# Fitting a minibinder to a clostridial isochorismatase hydrolase

The surface covered here belongs to an isochorismatase hydrolase from Clostridium. It combines a helical stretch rich in phenylalanine with neighbouring loops that carry aromatic, polar and positively charged side chains. An 82-residue helical minibinder lies across it. All structures and binding outcomes below are computed predictions, and none comes from a laboratory measurement.

Target sequence, possibly one domain of the protein: MKKALLVIDAQEDFIGEQRNKKRFNYEEVDELVRNMNNKIRIYEKNKDEVIYIAHVLTSSFFNKKIFGYGIAGSFGAKIDKRIKIVSENYFEKQFANAFKNNNLIKFIKDNKIDEVELIGVDGTGCIAGTAKGAVHIGLKVTISNDAVGTRNIEKLLKISTKLKSFGVAYI

Starting binder: SEDDFPPGSVAAKLYRLQRLLEAGDASESELREAARILAFLYELQGADAPDDPDARRVADTLRRVLAAEGVDFDEVMRRLEQ

This is the structural model for those sequences.
């Protein structure tokens, strides 16, 4: 077993029906969710690993005032109810790079995973940060465009060019 | 001021963080959290410092405020790189 799907930040605050749509103005969210679930089903069928990553901030005054999303214990921090859950592999992060969570690194090493595919949000934020982190620890990295939501397409063009130069494949 | 920037921008978040640190005596745990937040905001820019000149100026000020309170931001970043 050498592949894993990372489902990144597919949370109620970011893609949910109750989200602040002015802040998280992803277009075609129903299609995005459908595409993510199709990827999850493929990995489940192939018995490849599926890992859920959530951006969860401690319930502090600073985090509430500065971000106001992903607060531990809140409804918004939960994985969106429409996302298919096929495993108990769940890791929280407070940075864009999910590999700052040492338990995720341990899981990757223990299961001898050598390549990852990234889906979820945001293409210029946590997806990009995690892709860079994955390259740094020696993983082969693929990003699936139709299963990744991005709010700033102009910024995505710049970031994706740099990540491709590091060997990240966009499909 | 933070009103000079889009509400969700890195610059707006940097200004909010600056205001919170200036408004009162932050505890040691709050200073550590502020350093983590600043590190996250640097990460979101995809560089060691923000590209936006105004955001960079605020980030530099925040680093000085943290240093004056005994928090070495470069050491925080190094530990996060482990």
């Amino acid at each position: 077993m050498k592949k894993a799907l990372l489902v990144i930040d597919a949370q109620e605050d970011f893609i949910g029906e109750q989200r602040n749509k002015k802040r998280f103005n992803y277009e075609e969210v129903d299609e995005l969710v459908r595409n993510m679930n199709n990827k999850i089903r493929i990995y489940e069928k192939n018995k490849d690993e599926v890992i859920y990553i959530a951006h969860v901030l401690t319930s502090s005054f600073f985090n509430k005032k500065i971000f106001g999303y992903g607060i531990a214990g809140s409804f918004g921090a939960k994985i969106d109810k429409r996302i298919k859950i096929v495993s108990e592999n769940y890791f929280e992060k407070q940075f864009a790079n999910a590999f700052k969570n040492n338990n995720l690194i341990k899981f990757i090493k223990d299961n001898k995973i050598d390549e990852v595919e990234l889906i979820g949000v945001d293409g210029t934020g946590c997806i990009a940060g995690t892709a860079k982190g994955a390259v740094h620890i020696g993983l082969k990295v693929t990003i699936s465009n139709d299963a990744v939501g991005t709010r700033n397409i102009e910024k995505l063009l710049k970031i994706s060019t740099k990540l491709k130069s590091f060997g990240v494949a966009y499909i | 001021s933070e009103d000079d920037f889009p509400p969700g921008s890195v610059a707006a978040k940097l200004y909010r963080l600056q205001r919170l640190l200036e408004a009162g005596d932050a505890s040691e745990s709050e200073l550590r959290e502020a350093a983590r937040i600043l590190a996250f905001l640097y990460e979101l820019q995809g560089a060691d410092a923000p590209d936006d000149p105004d955001a960079r100026r605020v980030a530099d000020t925040l680093r000085r405020v943290l240093a004056a309170e005994g928090v070495d931001f470069d050491e925080v970043m190094r530990r996060l790189e482990q």

At each step, a script makes substitutions in the binder, and the variant is compared with the incumbent, the best design up to that point.

## Helix 1 and the target's helical stretch

Problem: Binder L20 nestles against target F61, F62, K65 and I66. What does L20F do?

Solution: Predicted affinity is far lower, so the starting design stays. The variant has no reliable placement on the target. A rigid ring is probably too bulky for a space that leucine already fills.

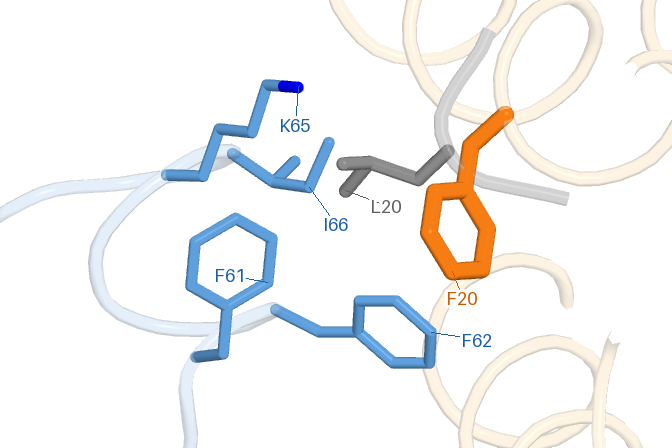
L20F beside target F61, F62, K65 and I66, with the old side chain gray, the new one orange and target residues blue. Only one of the repeated predictions is pictured each time, with dashes for its possible hydrogen bonds; the description keeps to bonds found in a majority of the models.

Problem: Binder K13 rests on target I66 and F67, close to the like charge of R23, while loop residue A47 makes no lasting contact. How do K13Y and A47P fare together?

Solution: Predicted binding is improved, and both enter the incumbent. Y13 keeps the contacts with I66 and F67, and P47 grazes target K132. Tyrosine plausibly eases charge repulsion while suiting its nonpolar neighbours, though proline may also help by stiffening the loop.

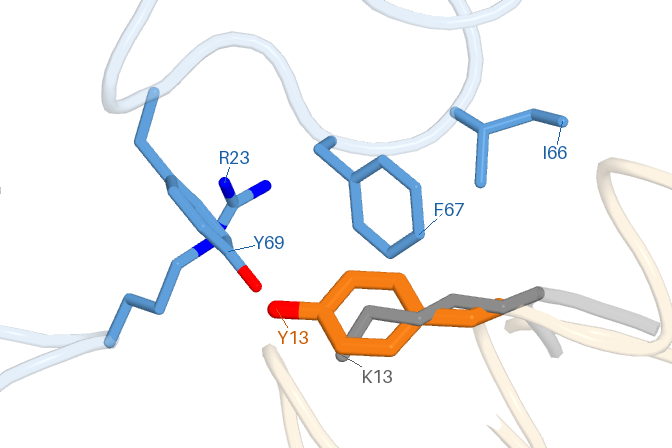
K13Y near target R23, I66, F67 and Y69.

Problem: Binder R16 also lies near target R23, leaning on I66 and hydrogen bonding to its backbone. L21, which began against target F62, is in the same helix. What follows from R16E with L21M?

Solution: The variant is expected to be a much weaker binder, with no dependable pose. Glutamate removes a like charge but cannot donate arginine's hydrogen bond, which may matter more. Methionine could share the blame.

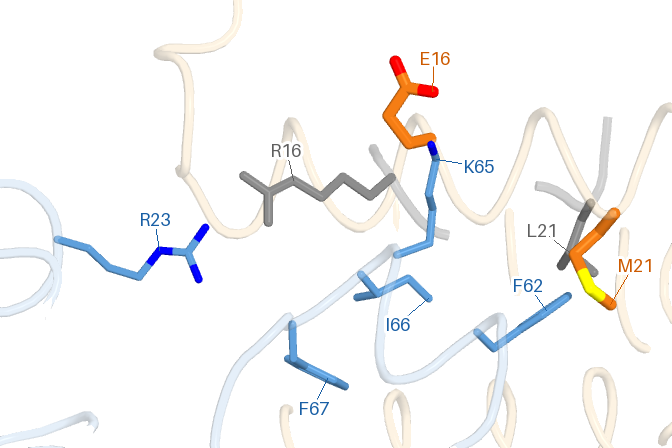
R16E and L21M with target R23, F62, K65, I66 and F67.

## Helix 2 and the surrounding contacts

Problem: Binder E33 hydrogen bonds to target S60 and N63, and L80, in helix 4, sits against target F95. What happens with E33Y and L80Y?

Solution: Predicted binding is sharply reduced, and the position of the binder becomes uncertain. Tyrosine may be unable to reproduce the carboxylate's hydrogen bonds at 33, or may crowd F95 from position 80.

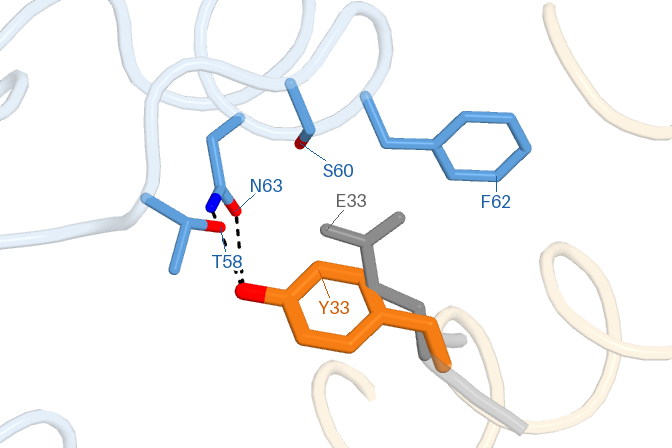
E33Y among target T58, S60, F62 and N63.

Problem: The backbone of binder L44 hydrogen bonds to target K155. Does L44I make a difference?

Solution: Predicted affinity is lower, and leucine stays. The backbone bond survives and binder E33 even gains a bond to target T58, so the contacts do not explain the loss. Isoleucine branches close to the backbone and may suit this helix less well.

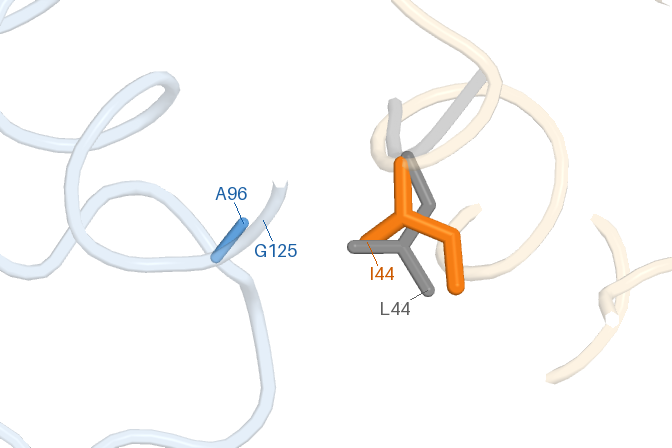
L44I next to target A96 and G125.

Problem: Binder L20 meets target F61, F62, K65 and I66, whereas R36 only brushes target F95 in the incumbent, and E81 only brushes K100. What comes of L20I, R36H and E81Q?

Solution: A much weaker binder is expected. I20 loses F61, while H36 and Q81 remain marginal. Elsewhere, binder E33 loses its bond to target N63 and binder F40 leaves target A96. New contacts from Y13 to target R23 and from E33 to target F62 apparently do not compensate, but no single substitution can be blamed.

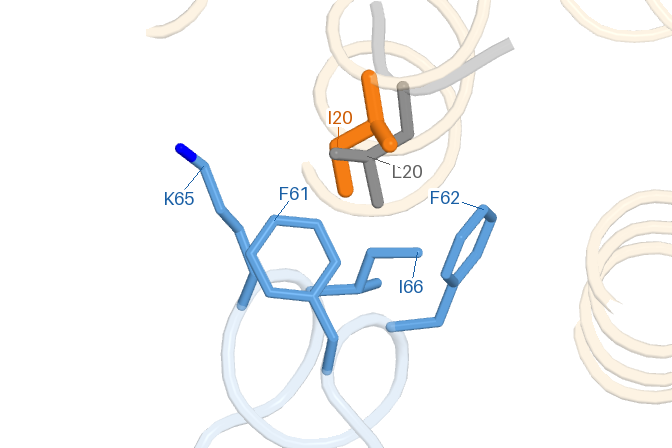
L20I facing target F61, F62, K65 and I66.

Problem: Binder E43 lies against target F95 and A96 and hydrogen bonds to the backbone of A96 and N97. What is the effect of E43L?

Solution: Predicted binding falls steeply, and no convincing complex emerges. Leucine offers nonpolar surface but cannot accept hydrogen bonds from backbone amides. With only one substitution involved, this suggests that the carboxylate anchors the binder to this loop.

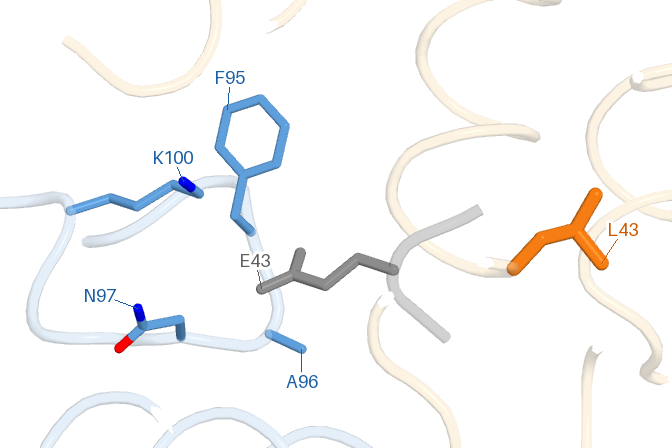
E43L by target F95, A96, N97 and K100.

Problem: Binder G8, in a loop, skims target R23 and R151. E33 bonds to target S60 and N63, and the L44 backbone to K155. How does the combination of G8W, E33M and L44M do?

Solution: Predicted affinity is much lower, without a trustworthy pose. Methionine gives up the polar bonds at 33, and tryptophan adds bulk where glycine allowed flexibility. Either could be responsible, as could the altered shape at 44.

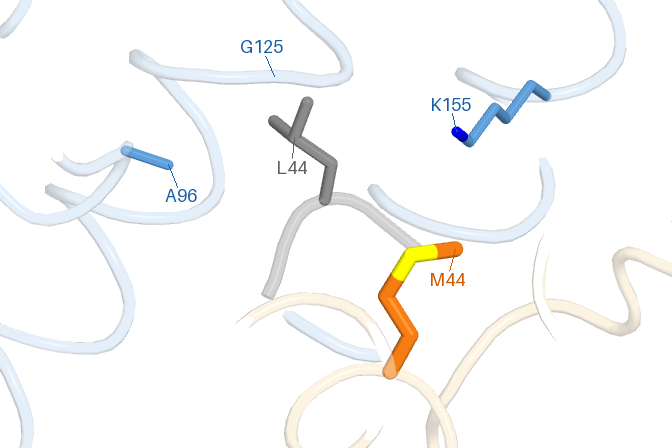
L44M near target A96, G125 and K155.

Problem: Binder E28, in helix 2, has no consistent contact with the target. What does E28L bring?

Solution: The variant is expected to be a stronger binder and becomes the incumbent. L28 stays off the target too, but binder A26 now meets target F62, E33 bonds to target T58, and R36 bonds to target N63. The benefit seems indirect, perhaps because leucine steadies the helix that presents these contacts.

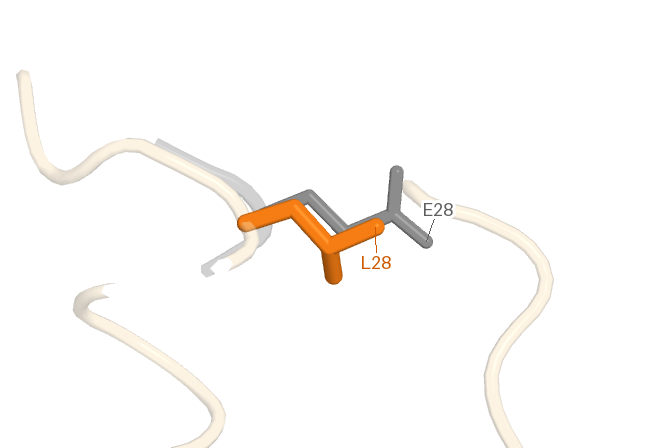
E28L, with no target residue close enough to draw.

## The faces toward F62, F67 and F95

Problem: Binder R16, near target R23, touches I66 and bonds to its backbone. L17 rests on target F62 and I66, and P47 now just reaches K162. What results from R16Y, L17I and P47I?

Solution: Predicted binding is greatly reduced, and the binder finds no settled position. Losing arginine's backbone bond is again a candidate cause, though reshaping position 17 or loosening the loop could also contribute.

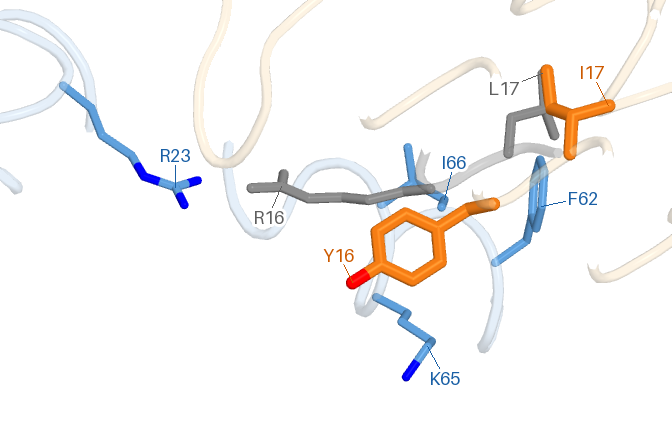
R16Y and L17I opposite target R23, F62, K65 and I66.

Problem: Binder L17 covers target F62 and I66, while F40 sits among target H55, F67, F95 and A96. How do L17A and F40Y perform?

Solution: This design is expected to be a far weaker binder, and its placement is unreliable. Alanine likely leaves a gap, while tyrosine brings a hydroxyl into largely nonpolar surroundings. The two effects cannot be separated.

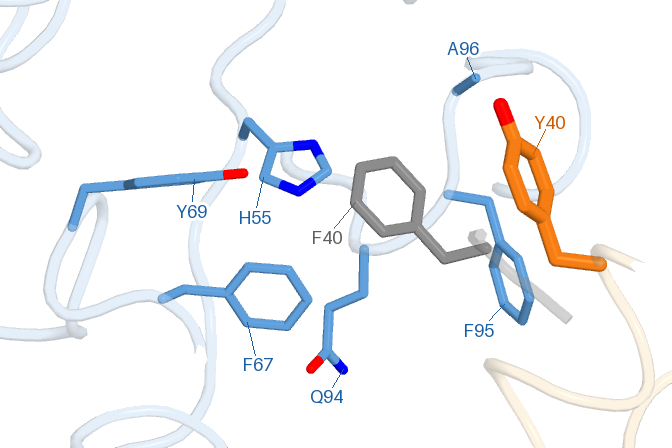
F40Y amid target H55, F67, Y69, Q94, F95 and A96.

Problem: Binder R36 now lies along target Q94 and F95, hydrogen bonding to N63 and to both the side chain and backbone of Q94. F40 contacts target H55, F67, F95 and A96. What do R36K and F40W do?

Solution: Predicted affinity drops a long way. W40 keeps the same neighbours and binder A39 gains contact with F95, but K36 loses the bonds to N63 and the Q94 backbone. Lysine probably cannot bridge partners as arginine's broad tip does, and tryptophan may also be a tight fit.

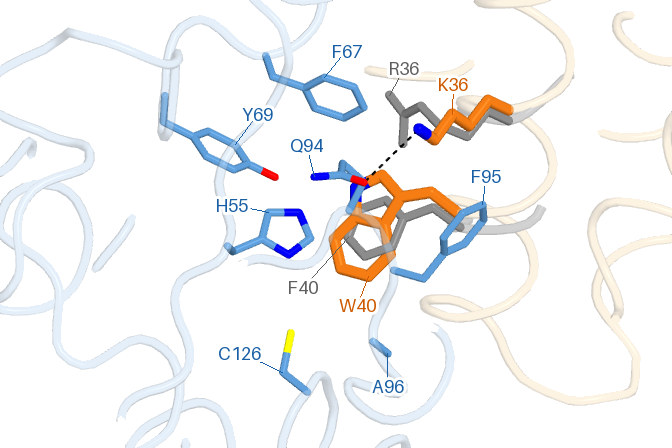
R36K and F40W with target H55, F67, Y69, Q94, F95 and A96.

Problem: Binder L17 and I37 both press against target F62 and I66, and I37 also reaches F67. What is the result of L17W with I37L?

Solution: Predicted binding is heavily reduced, leaving no credible pose. Both replacements are hydrophobic, so shape is the likelier issue. Tryptophan may overfill the shared patch, or leucine may fit it differently from isoleucine.

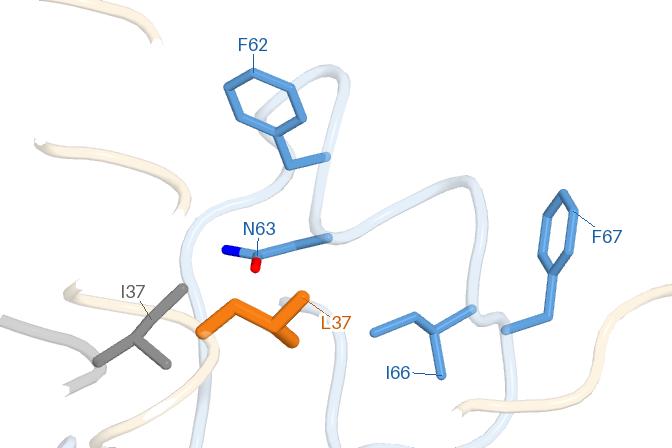
I37L alongside target F62, N63, I66 and F67.

Problem: Binder L20 touches target F61, F62, K65 and I66, and E33 now bonds to target T58, S60 and N63. How does L20I fare when paired with E33D?

Solution: Predicted affinity is lower, so the incumbent holds. I20 again loses F61, and D33 keeps only the bond to S60. Aspartate has the same charge as glutamate but apparently lacks its reach. Either loss could account for the decline.

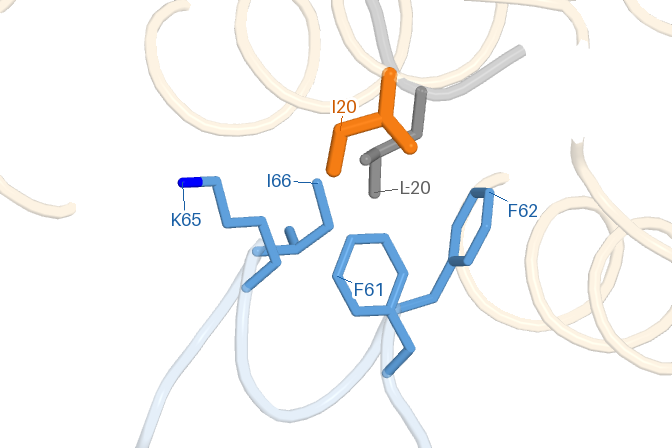
L20I against target F61, F62, K65 and I66.

## The rim and the anchoring positions

Problem: Binder R19, in helix 1, has no regular partner on the target. What does R19Q change?

Solution: Predicted binding is essentially unchanged, and the substitution is not kept. Q19 also stays clear of the target, although binder P7 picks up a contact with target K22. Position 19 seems to lie outside the working interface.

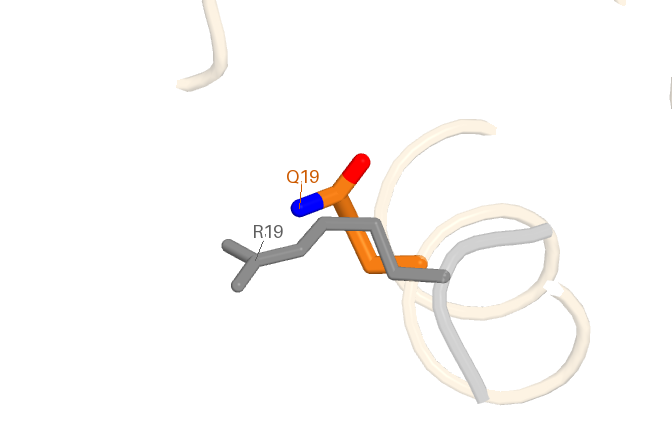
R19Q, with no target residue near enough to show.

Problem: Binder A39 lightly touches target F95, and loop residues F5 and P50 make no steady contact. What happens with F5Y, A39F and P50E?

Solution: Predicted affinity is higher, and all three are carried forward. F39 settles against F95, while Y5 and E50 remain away from the target. The added aromatic contact is the most direct explanation, but the loop substitutions may contribute.

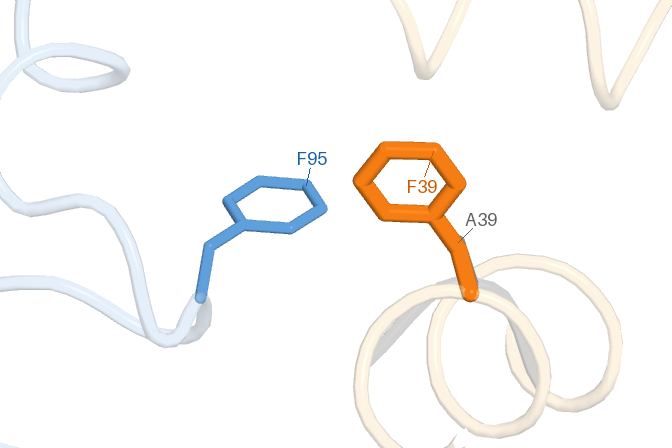
A39F beside target F95.

Problem: Binder L20 fits against target F61, F62, K65 and I66, while E43 meets target F95 and A96 and bonds to the backbone of A96 and N97. What do L20A and E43R produce?

Solution: The expectation is a much weaker binder, with no well-defined pose, and the incumbent stands. Alanine probably underfills its site, and arginine cannot accept the backbone hydrogen bonds. Either fits the earlier results at these positions.

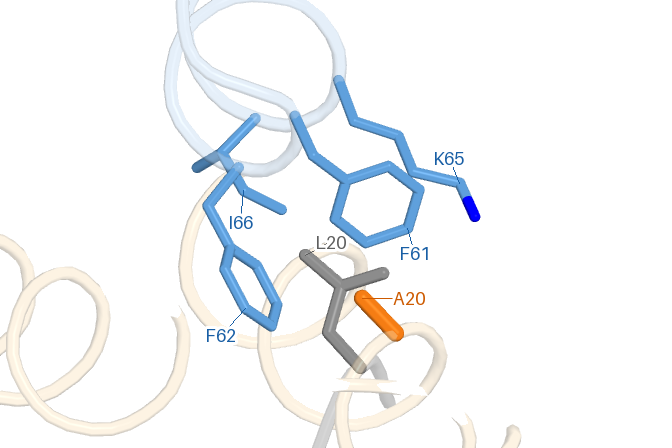
L20A by target F61, F62, K65 and I66.

## What this surface asks of a binder

The best design carries F5Y, K13Y, E28L, A39F, A47P and P50E. Its predicted affinity is far higher than that of the start, and its interface is modelled with confidence.

Final binder: SEDDYPPGSVAAYLYRLQRLLEAGDASLSELREAARILFFLYELQGPDAEDDPDARRVADTLRRVLAAEGVDFDEVMRRLEQ

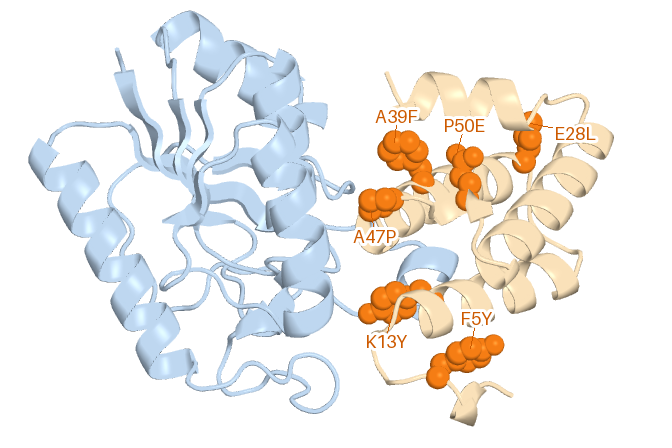
The final complex, with the target pale blue, the binder pale orange and side chains that differ from the start as orange spheres.

The predictions favor closely fitted hydrophobic side chains over target F61, F62, I66 and F67, supplied by binder L17, L20 and I37. Binder F40 spans target F67 and F95, with F39 adding a ring beside F95. Y13 suits the edge near target R23 and hydrogen bonds to it in the final model.

The favored polar contacts need both reach and matching chemistry. Binder E43 bonds to the backbone of target A96 and N97, and E33 to target T58, S60 and N63. Binder R36 links target N63 and Q94, and R16 holds the I66 backbone. Binder backbone groups add bonds from L44 to target K155 and from residues 80 to 82 to target K100.

The clearest things to avoid are a ring at 20, a nonpolar replacement at 43 and isoleucine at 44, each tested alone. Changes at 16, 17, 33, 36, 37 and 40 are disfavored only in combinations, so the evidence there is less direct. Overall, the predictions favor preserving this core while adjusting its rim and supporting positions, such as leucine at 28.